# Designing an antibody against a MIP18 family-like protein

The target is a MIP18 family-like domain-containing protein. Its binding site spans strands and neighboring helices and loops, mixing charged and hydrophobic side chains.

Target sequence: MNNENFSLEDRIISILKSIYDPEIPVDIYELGLIYDIKISGKKVKITMTLTTPNCPVVESLPLEVKEKVESIQEIKEVNVVLTFDPPWSREFMSEEARLELGFL

Starting antibody Fv: VH: QVELVQSGAEVKKPGESLKISCKGSGYIFDESLIGWVRQAPGKGLEWMGEIDPGDGDTEYSPSFQGQVTISADKSISTAYLQWSSLKASDTAMYYCARTTLPSRSMDYWGQGTLVTVSS VL: DIALTQPASVSGSPGQSITISCTGTSSDIGRGNRLSWYQQHPGKAPKLMIYEVKKRPSGVSNRFSGSKSGNTASLTISGLQAEDEADYYCSSAAIIGARVVFGGGTKLTVL

Here is the predicted structure of the unmutated complex.
Amino acid sequence: MNNENFSLEDRIISILKSIYDPEIPVDIYELGLIYDIKISGKKVKITMTLTTPNCPVVESLPLEVKEKVESIQEIKEVNVVLTFDPPWSREFMSEEARLELGFL
Amino acid sequence: QVELVQSGAEVKKPGESLKISCKGSGYIFDESLIGWVRQAPGKGLEWMGEIDPGDGDTEYSPSFQGQVTISADKSISTAYLQWSSLKASDTAMYYCARTTLPSRSMDYWGQGTLVTVSS
Amino acid sequence: DIALTQPASVSGSPGQSITISCTGTSSDIGRGNRLSWYQQHPGKAPKLMIYEVKKRPSGVSNRFSGSKSGNTASLTISGLQAEDEADYYCSSAAIIGARVVFGGGTKLTVL
């Protein structure tokens, strides 16, 4: 489905669904790594986590999120806030993600 | 130990302004969100919006966008809800609540501020 | 608009188990574990009973449990006691736009 007719919110979600954790073959949105998305004018704040604080992508994944979401023309700045409070758990995954990983 | 203490009950006339407050203690105020919830007499809970006191970012329910202003002063650990011109339909109990991510659950609530707007 | 539907009332006798349902209009229920339950006694502020679908805050009795299946979340109260008589609200929140929605509330009566 082309999301050209969707809100800025829907387009941000679509981008996040295109980004994968390098160790888990499910996108970061369905994996439950995105805790919050706030849009204020042309600025976006994304609060996210990683599956573990010692994840090797601790610097690169948040940067990928920032760069890809900033590619949206209406957005002037993305601030990505990394947090481990609460720590991520497998229960944060969507049912679809758990099915894809064979946890069902 | 976490407490949210709201300002006292208000009796107002239509057209008057009002600012009510919610003071947090027992936690690091600007590391959590503060939400505002309305409950009209005999009715259910309605989420009005929230503020991140750390950076001043607000979010409003569509039903309340443009109807109220949410603000905070993190130097005194206080959030505010204000009206520029009250209506009789603003008569309700107003709660503030500490809001946590990712669930946006409201784990601690103020005692409520009753606002009565009548001629 | 997200809408959460709860029964207007439920009742039970002391010692029984009862379940309060909360049904969303789409696959919004518990998305990203953003589902909570609140208890409100008359004249009091709401109290968080369940967050993240099934987790209990410290100090909440293990008689209270949460679950979900499809579009429906459930709050189950076992060993029903007189003090459980209250209004109960579910809530859900969107991951973007910060919109929290409460259900209409369920009045629990203990016979």

All structures and binding effects here are predictions and may be mistaken. Numbering is sequential along each chain, and antibody residues are marked heavy or light. Each variant is built from and compared with the baseline, the best design so far.

## Variant 1

Q: Heavy Pro102 rests against target Tyr35, Pro86 and Phe92. What does P102F do?

A: Predicted binding is much weaker, and no reliable pose emerges. Phenylalanine may fit poorly here or alter a loop shape that proline holds.

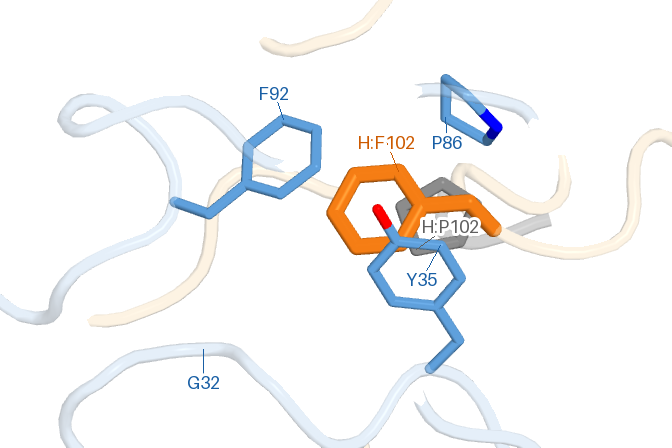
Heavy P102F overlaid on the baseline pose, with the old side chain gray, the new one orange, and target Tyr35, Pro86 and Phe92 blue. The close-ups each come from a single predicted structure, whose polar contacts are dashed; only those that persist from model to model count as bonds in the text.

## Variant 2

Q: Light Asn33 hydrogen-bonds to the backbone of target Glu91. How does N33I fare?

A: Predicted binding is stronger, making this the baseline. Isoleucine lies against target Phe92, and heavy Asp57 gains a salt bridge to target Lys45. Covering the aromatic ring seems worth more than the hydrogen bond.

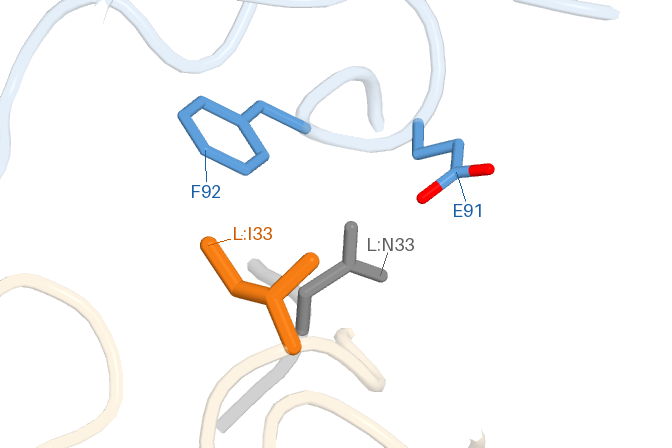
Light N33I beside target Glu91 and Phe92.

## Variant 3

Q: Heavy Asp55 forms a salt bridge with target Lys45. What follows from D55K?

A: The result is much weaker predicted binding, with no dependable pose. Reversing the charge probably turns attraction into repulsion.

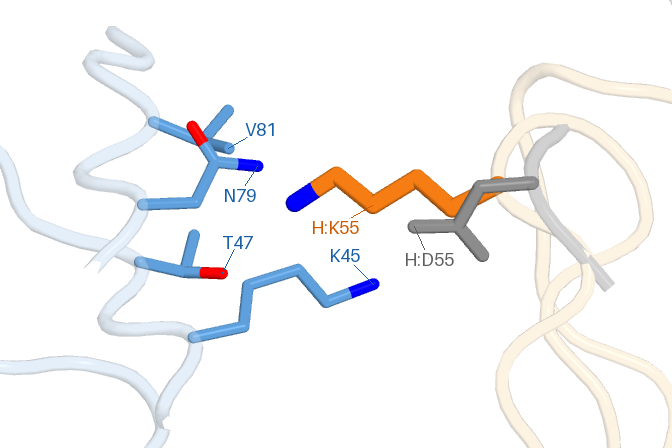
Heavy D55K overlaid on the baseline pose near target Lys45 and Asn79.

## Variant 4

Q: Heavy Pro102 meets target Tyr35, Pro86 and Phe92, light Lys55 grazes target Glu91, and light Gly97 shares a backbone hydrogen bond with target Ile37. What about heavy P102F with light K55Y and G97F?

A: Together they weaken predicted binding. Both phenylalanines keep the old contacts and light Phe97 adds target Ile39, while light Tyr55 finds no lasting partner. The pose shifts, gaining salt bridges but breaking those of heavy Glu50, Asp52 and Asp55. That exchange may be costly, though no single substitution can be blamed.

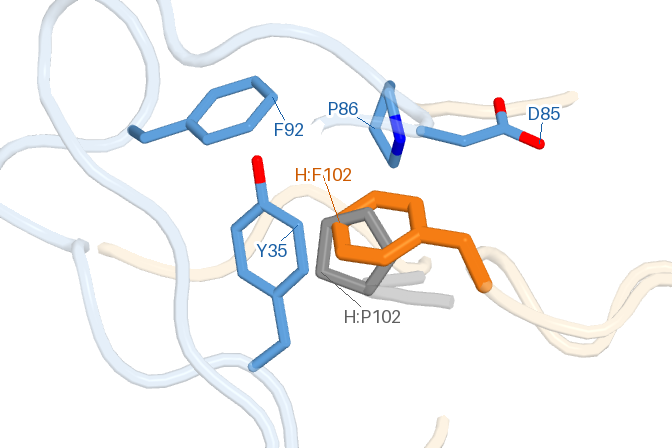
Heavy P102F beside target Tyr35, Pro86 and Phe92.

## Variant 5

Q: Light Ile95 touches target Tyr29 and pairs backbones with target Ile37, while light Lys54 and Ala98 skim target Glu91 and Lys38, respectively. What do light K54D, I95R and A98R do?

A: Predicted binding becomes much weaker, and the antibody cannot be placed reliably. Two arginines near target Lys38 may be repelled, but the individual effects are unresolved.

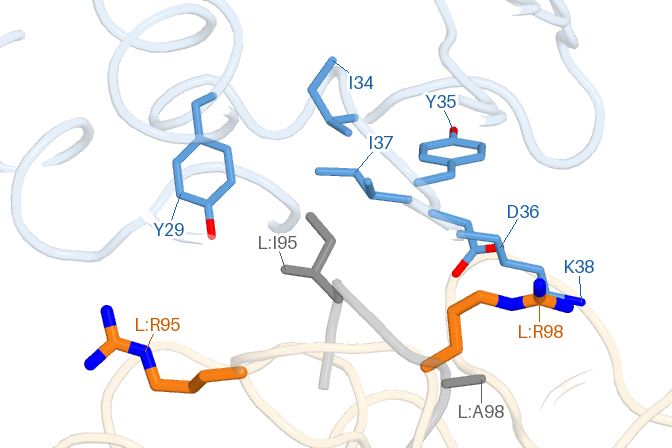
Light I95R and A98R overlaid on the baseline pose near target Tyr29, Ile37 and Lys38.

## Variant 6

Q: Light Ile33 covers target Phe92, light Arg34 hydrogen-bonds to the target backbone at Ile34 and Tyr35, and light Ile95 meets target Tyr29 and Ile37. How do light I33D, R34K and I95L fare?

A: Predicted binding is weaker. Leucine touches more of the target, but aspartate leaves Phe92 and lysine keeps only the Tyr35 bond. These losses may outweigh the added packing.

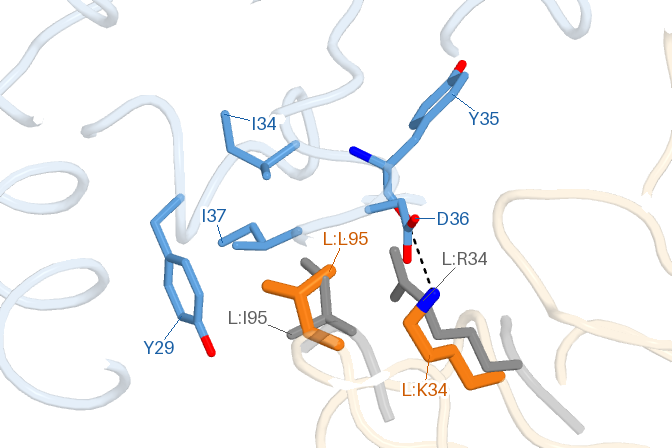
Light I95L and R34K beside target Tyr29, Ile34, Tyr35 and Ile37.

## Variant 7

Q: Heavy Asp57 pairs with target Lys45. What happens with D57R?

A: Predicted binding weakens sharply, leaving no trustworthy pose. Target Lys38 and Lys45 probably repel the arginine.

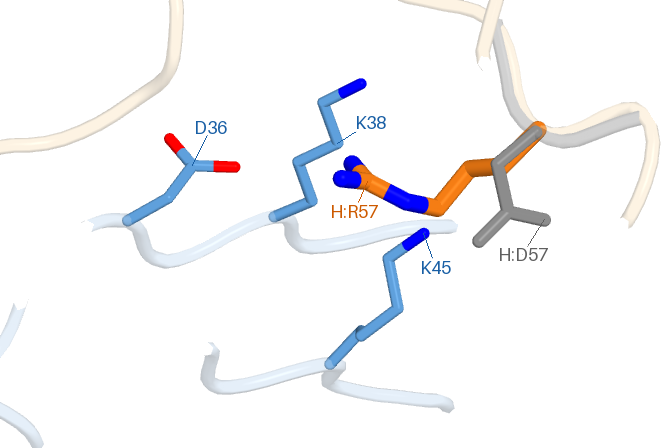
Heavy D57R overlaid on the baseline pose near target Lys38 and Lys45.

## Variant 8

Q: Heavy Pro102 contacts target Tyr35, Pro86 and Phe92, light Arg31 pairs with target Glu30, and light Gly97 bonds to the backbone of target Ile37. What about heavy P102I with light R31G and G97R?

A: Predicted binding is stronger, and all three enter the baseline. Light Arg97 trades the backbone bond for a salt bridge to target Glu9, light Gly31 only brushes the target, and heavy Ile102 loses target Phe92. The pose shifts, turning heavy Asp55 from target Lys45 to Lys38. The Glu9 bridge may help, but this variant does not isolate it.

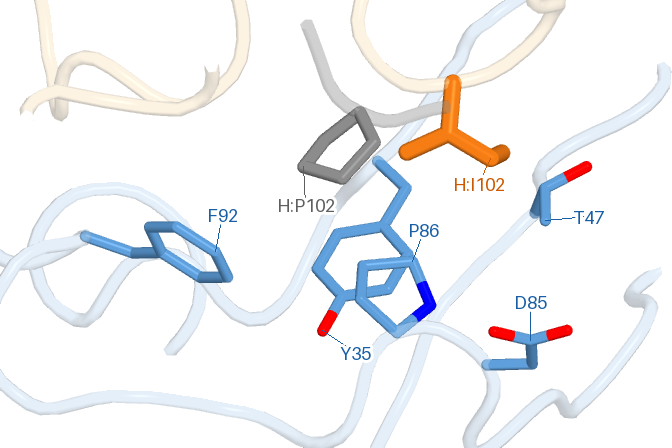
Heavy P102I beside target Tyr35, Pro86 and Phe92.

## Variant 9

Q: Heavy Asp57 now lies against target Lys38 in a salt bridge. What does D57S do?

A: Predicted binding is essentially unchanged, so the baseline stays. Serine hydrogen-bonds to the same lysine, suggesting that a neutral polar partner suffices in this pose.

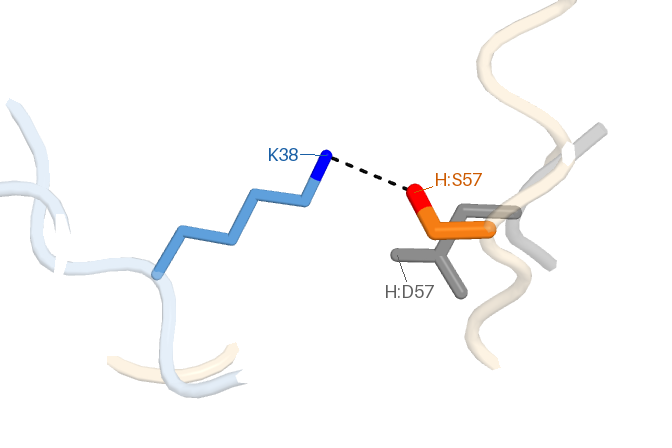
Heavy D57S beside target Lys38.

## Variant 10

Q: Heavy Ile102 touches target Tyr35 and Pro86. What comes of the reversion I102P?

A: Stronger predicted binding makes this the baseline. Proline regains target Phe92, and the pose shifts to reunite heavy Glu50 with target Lys38, and heavy Asp52 and Asp55 with target Lys45. Its rigid ring may set this alignment. The gain in variant 8 therefore seems to come from one or both light substitutions.

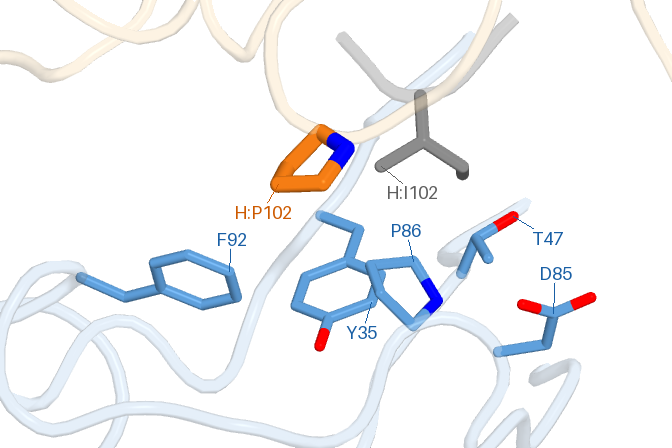
Heavy I102P beside target Tyr35, Pro86 and Phe92.

## Variant 11

Q: Light Ile95 nestles against target Tyr29, Asp36 and Ile37, pairing backbones with the last. How does I95W fare?

A: Predicted binding is much weaker, with no convincing pose. Tryptophan is probably too bulky where the backbones approach so closely.

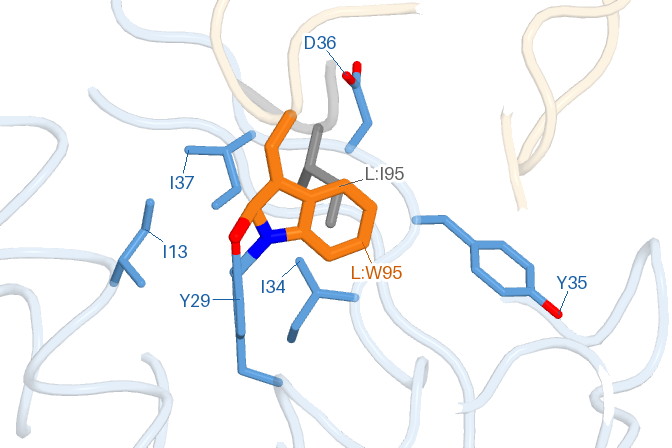
Light I95W with target Tyr29, Asp36 and Ile37.

## Variant 12

Q: Heavy Pro102 again meets target Tyr35, Pro86 and Phe92. What does P102T do?

A: It greatly weakens predicted binding. Threonine loses target Phe92, and the pose shifts, moving heavy Asp52 and Asp55 from target Lys45 to Lys38. This again suggests that proline helps position the heavy chain.

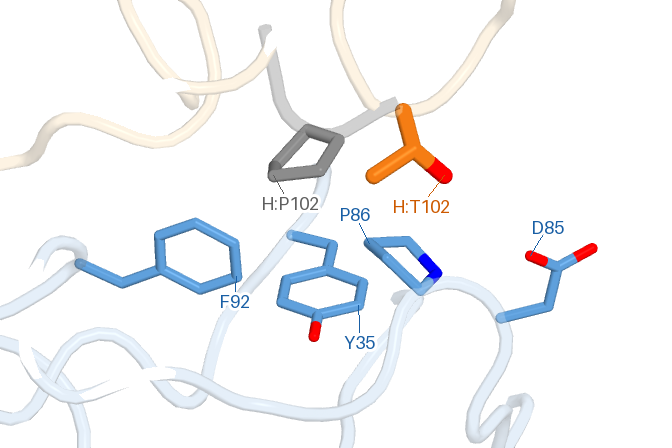
Heavy P102T beside target Tyr35, Pro86 and Phe92.

## Variant 13

Q: Heavy Arg104 forms a salt bridge with target Asp36, close to target Lys38. What happens with R104K?

A: Predicted binding is much weaker, although the bridge survives. Heavy Glu50 now sits near the like-charged target Asp36, and light Arg34 loses its bond to target Ile34. Arginine's broad charged tip may organize this region better than lysine's.

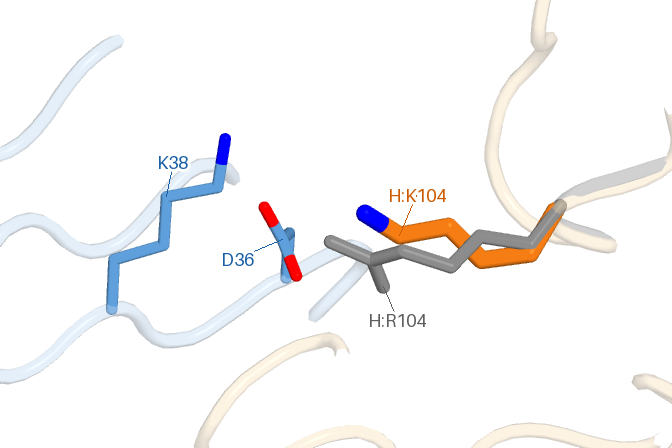
Heavy R104K beside target Asp36 and Lys38.

## Variant 14

Q: Light Arg97 now has a salt bridge to target Glu9, a backbone bond to target Ile37 and contact with target Ile39. What about R97F?

A: Much weaker predicted binding follows. Phenylalanine touches target Glu9 and Ile39 but makes neither polar interaction, which likely explains the drop.

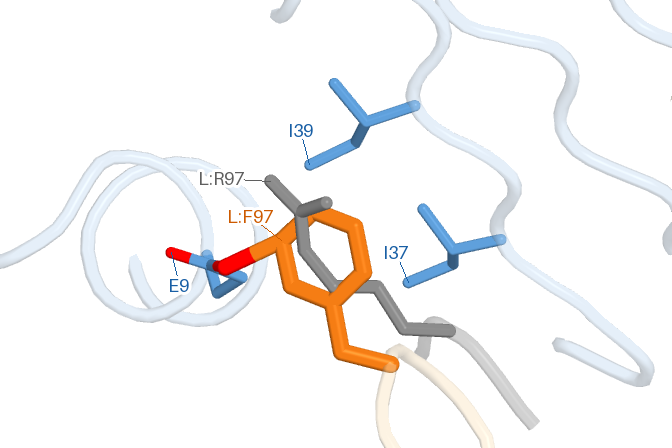
Light R97F beside target Glu9, Ile37 and Ile39.

## Variant 15

Q: Heavy Asp55 pairs with target Lys45 in this baseline too. What does D55K do here?

A: Predicted binding is again much weaker. The lysine only grazes target Lys45 and Asn79, consistent with losing a valuable charge pair.

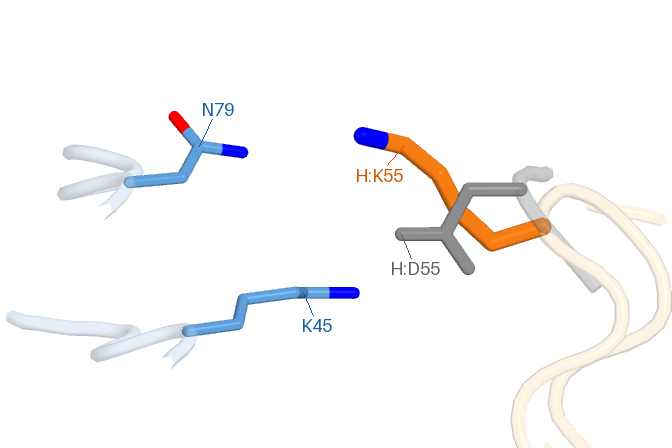
Heavy D55K beside target Lys45 and Asn79.

## Variant 16

Q: Heavy Arg104 pairs with target Asp36, light Gly31 has no stable contact, and light Glu52 sits near target Glu91. How does heavy R104H fare with light G31Y and E52L?

A: Predicted binding turns much weaker. Leucine reaches target Phe92, tyrosine finds no regular partner, and histidine scarcely meets target Asp36. The lost salt bridge is a plausible cause, given variant 13's sensitivity at that position, but is not isolated.

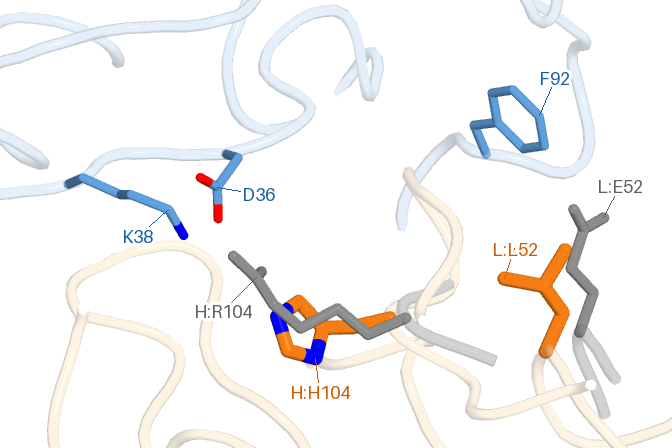
Heavy R104H and light E52L with target Asp36, Lys38 and Phe92.

## Variant 17

Q: Light Arg99 makes glancing contact with target Glu9. What does R99S do?

A: Predicted binding is weaker. Serine holds no contact, and light Ile95 loses some packing. Arginine may support the loop or attract the glutamate from a distance, but its slight contact alone explains little.

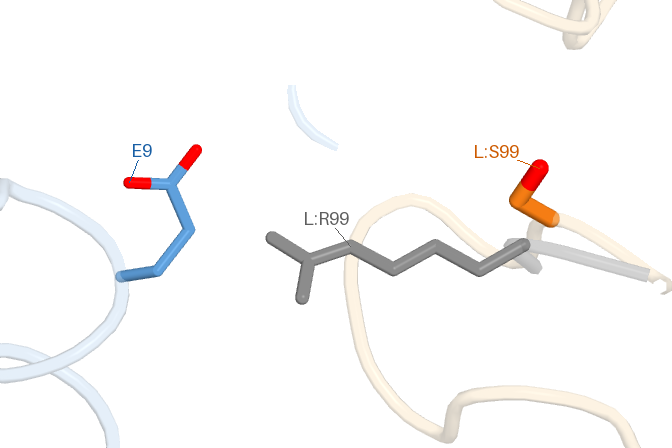
Light R99S near target Glu9.

## What this target wants

The best design is variant 10, which carries light R31G, N33I and G97R. Its predicted binding is much stronger than the starting antibody's, and its interface is modelled with confidence.

Final sequence: VH: QVELVQSGAEVKKPGESLKISCKGSGYIFDESLIGWVRQAPGKGLEWMGEIDPGDGDTEYSPSFQGQVTISADKSISTAYLQWSSLKASDTAMYYCARTTLPSRSMDYWGQGTLVTVSS VL: DIALTQPASVSGSPGQSITISCTGTSSDIGGGIRLSWYQQHPGKAPKLMIYEVKKRPSGVSNRFSGSKSGNTASLTISGLQAEDEADYYCSSAAIIRARVVFGGGTKLTVL

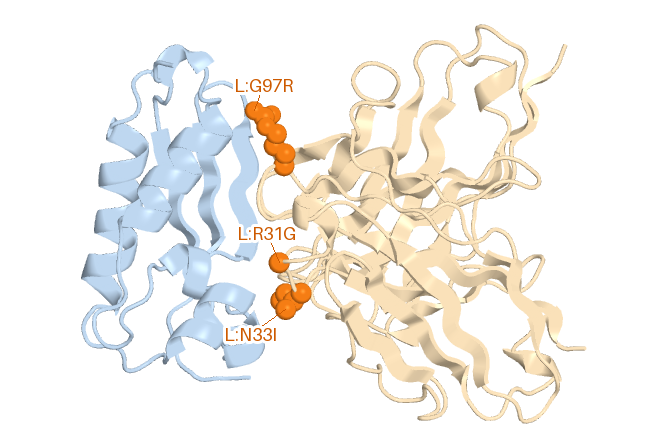
The final complex, with the target pale blue, the antibody pale orange and the changed side chains as orange spheres.

In the heavy chain, the predictions favor acidic residues at 50, 52, 55 and 57 facing target Lys38 and Lys45, although serine is tolerated at 57 in one pose. They also favor heavy Pro102 against target Tyr35, Pro86 and Phe92, and heavy Arg104 opposite target Asp36.

In the light chain, they favor hydrophobic Ile33 on target Phe92, and light Arg34 bonding to the target backbone. Light Ile95, Ile96 and Arg97 supply packing and backbone bonds around target Ile37, with light Arg97 and Arg99 offering positive charge near target Glu9.

The predictions disfavor positive charge at heavy 55 or 57, tryptophan at light 95, phenylalanine in place of light Arg97, and replacing heavy Pro102 or Arg104, where even keeping arginine's charge with lysine is not enough.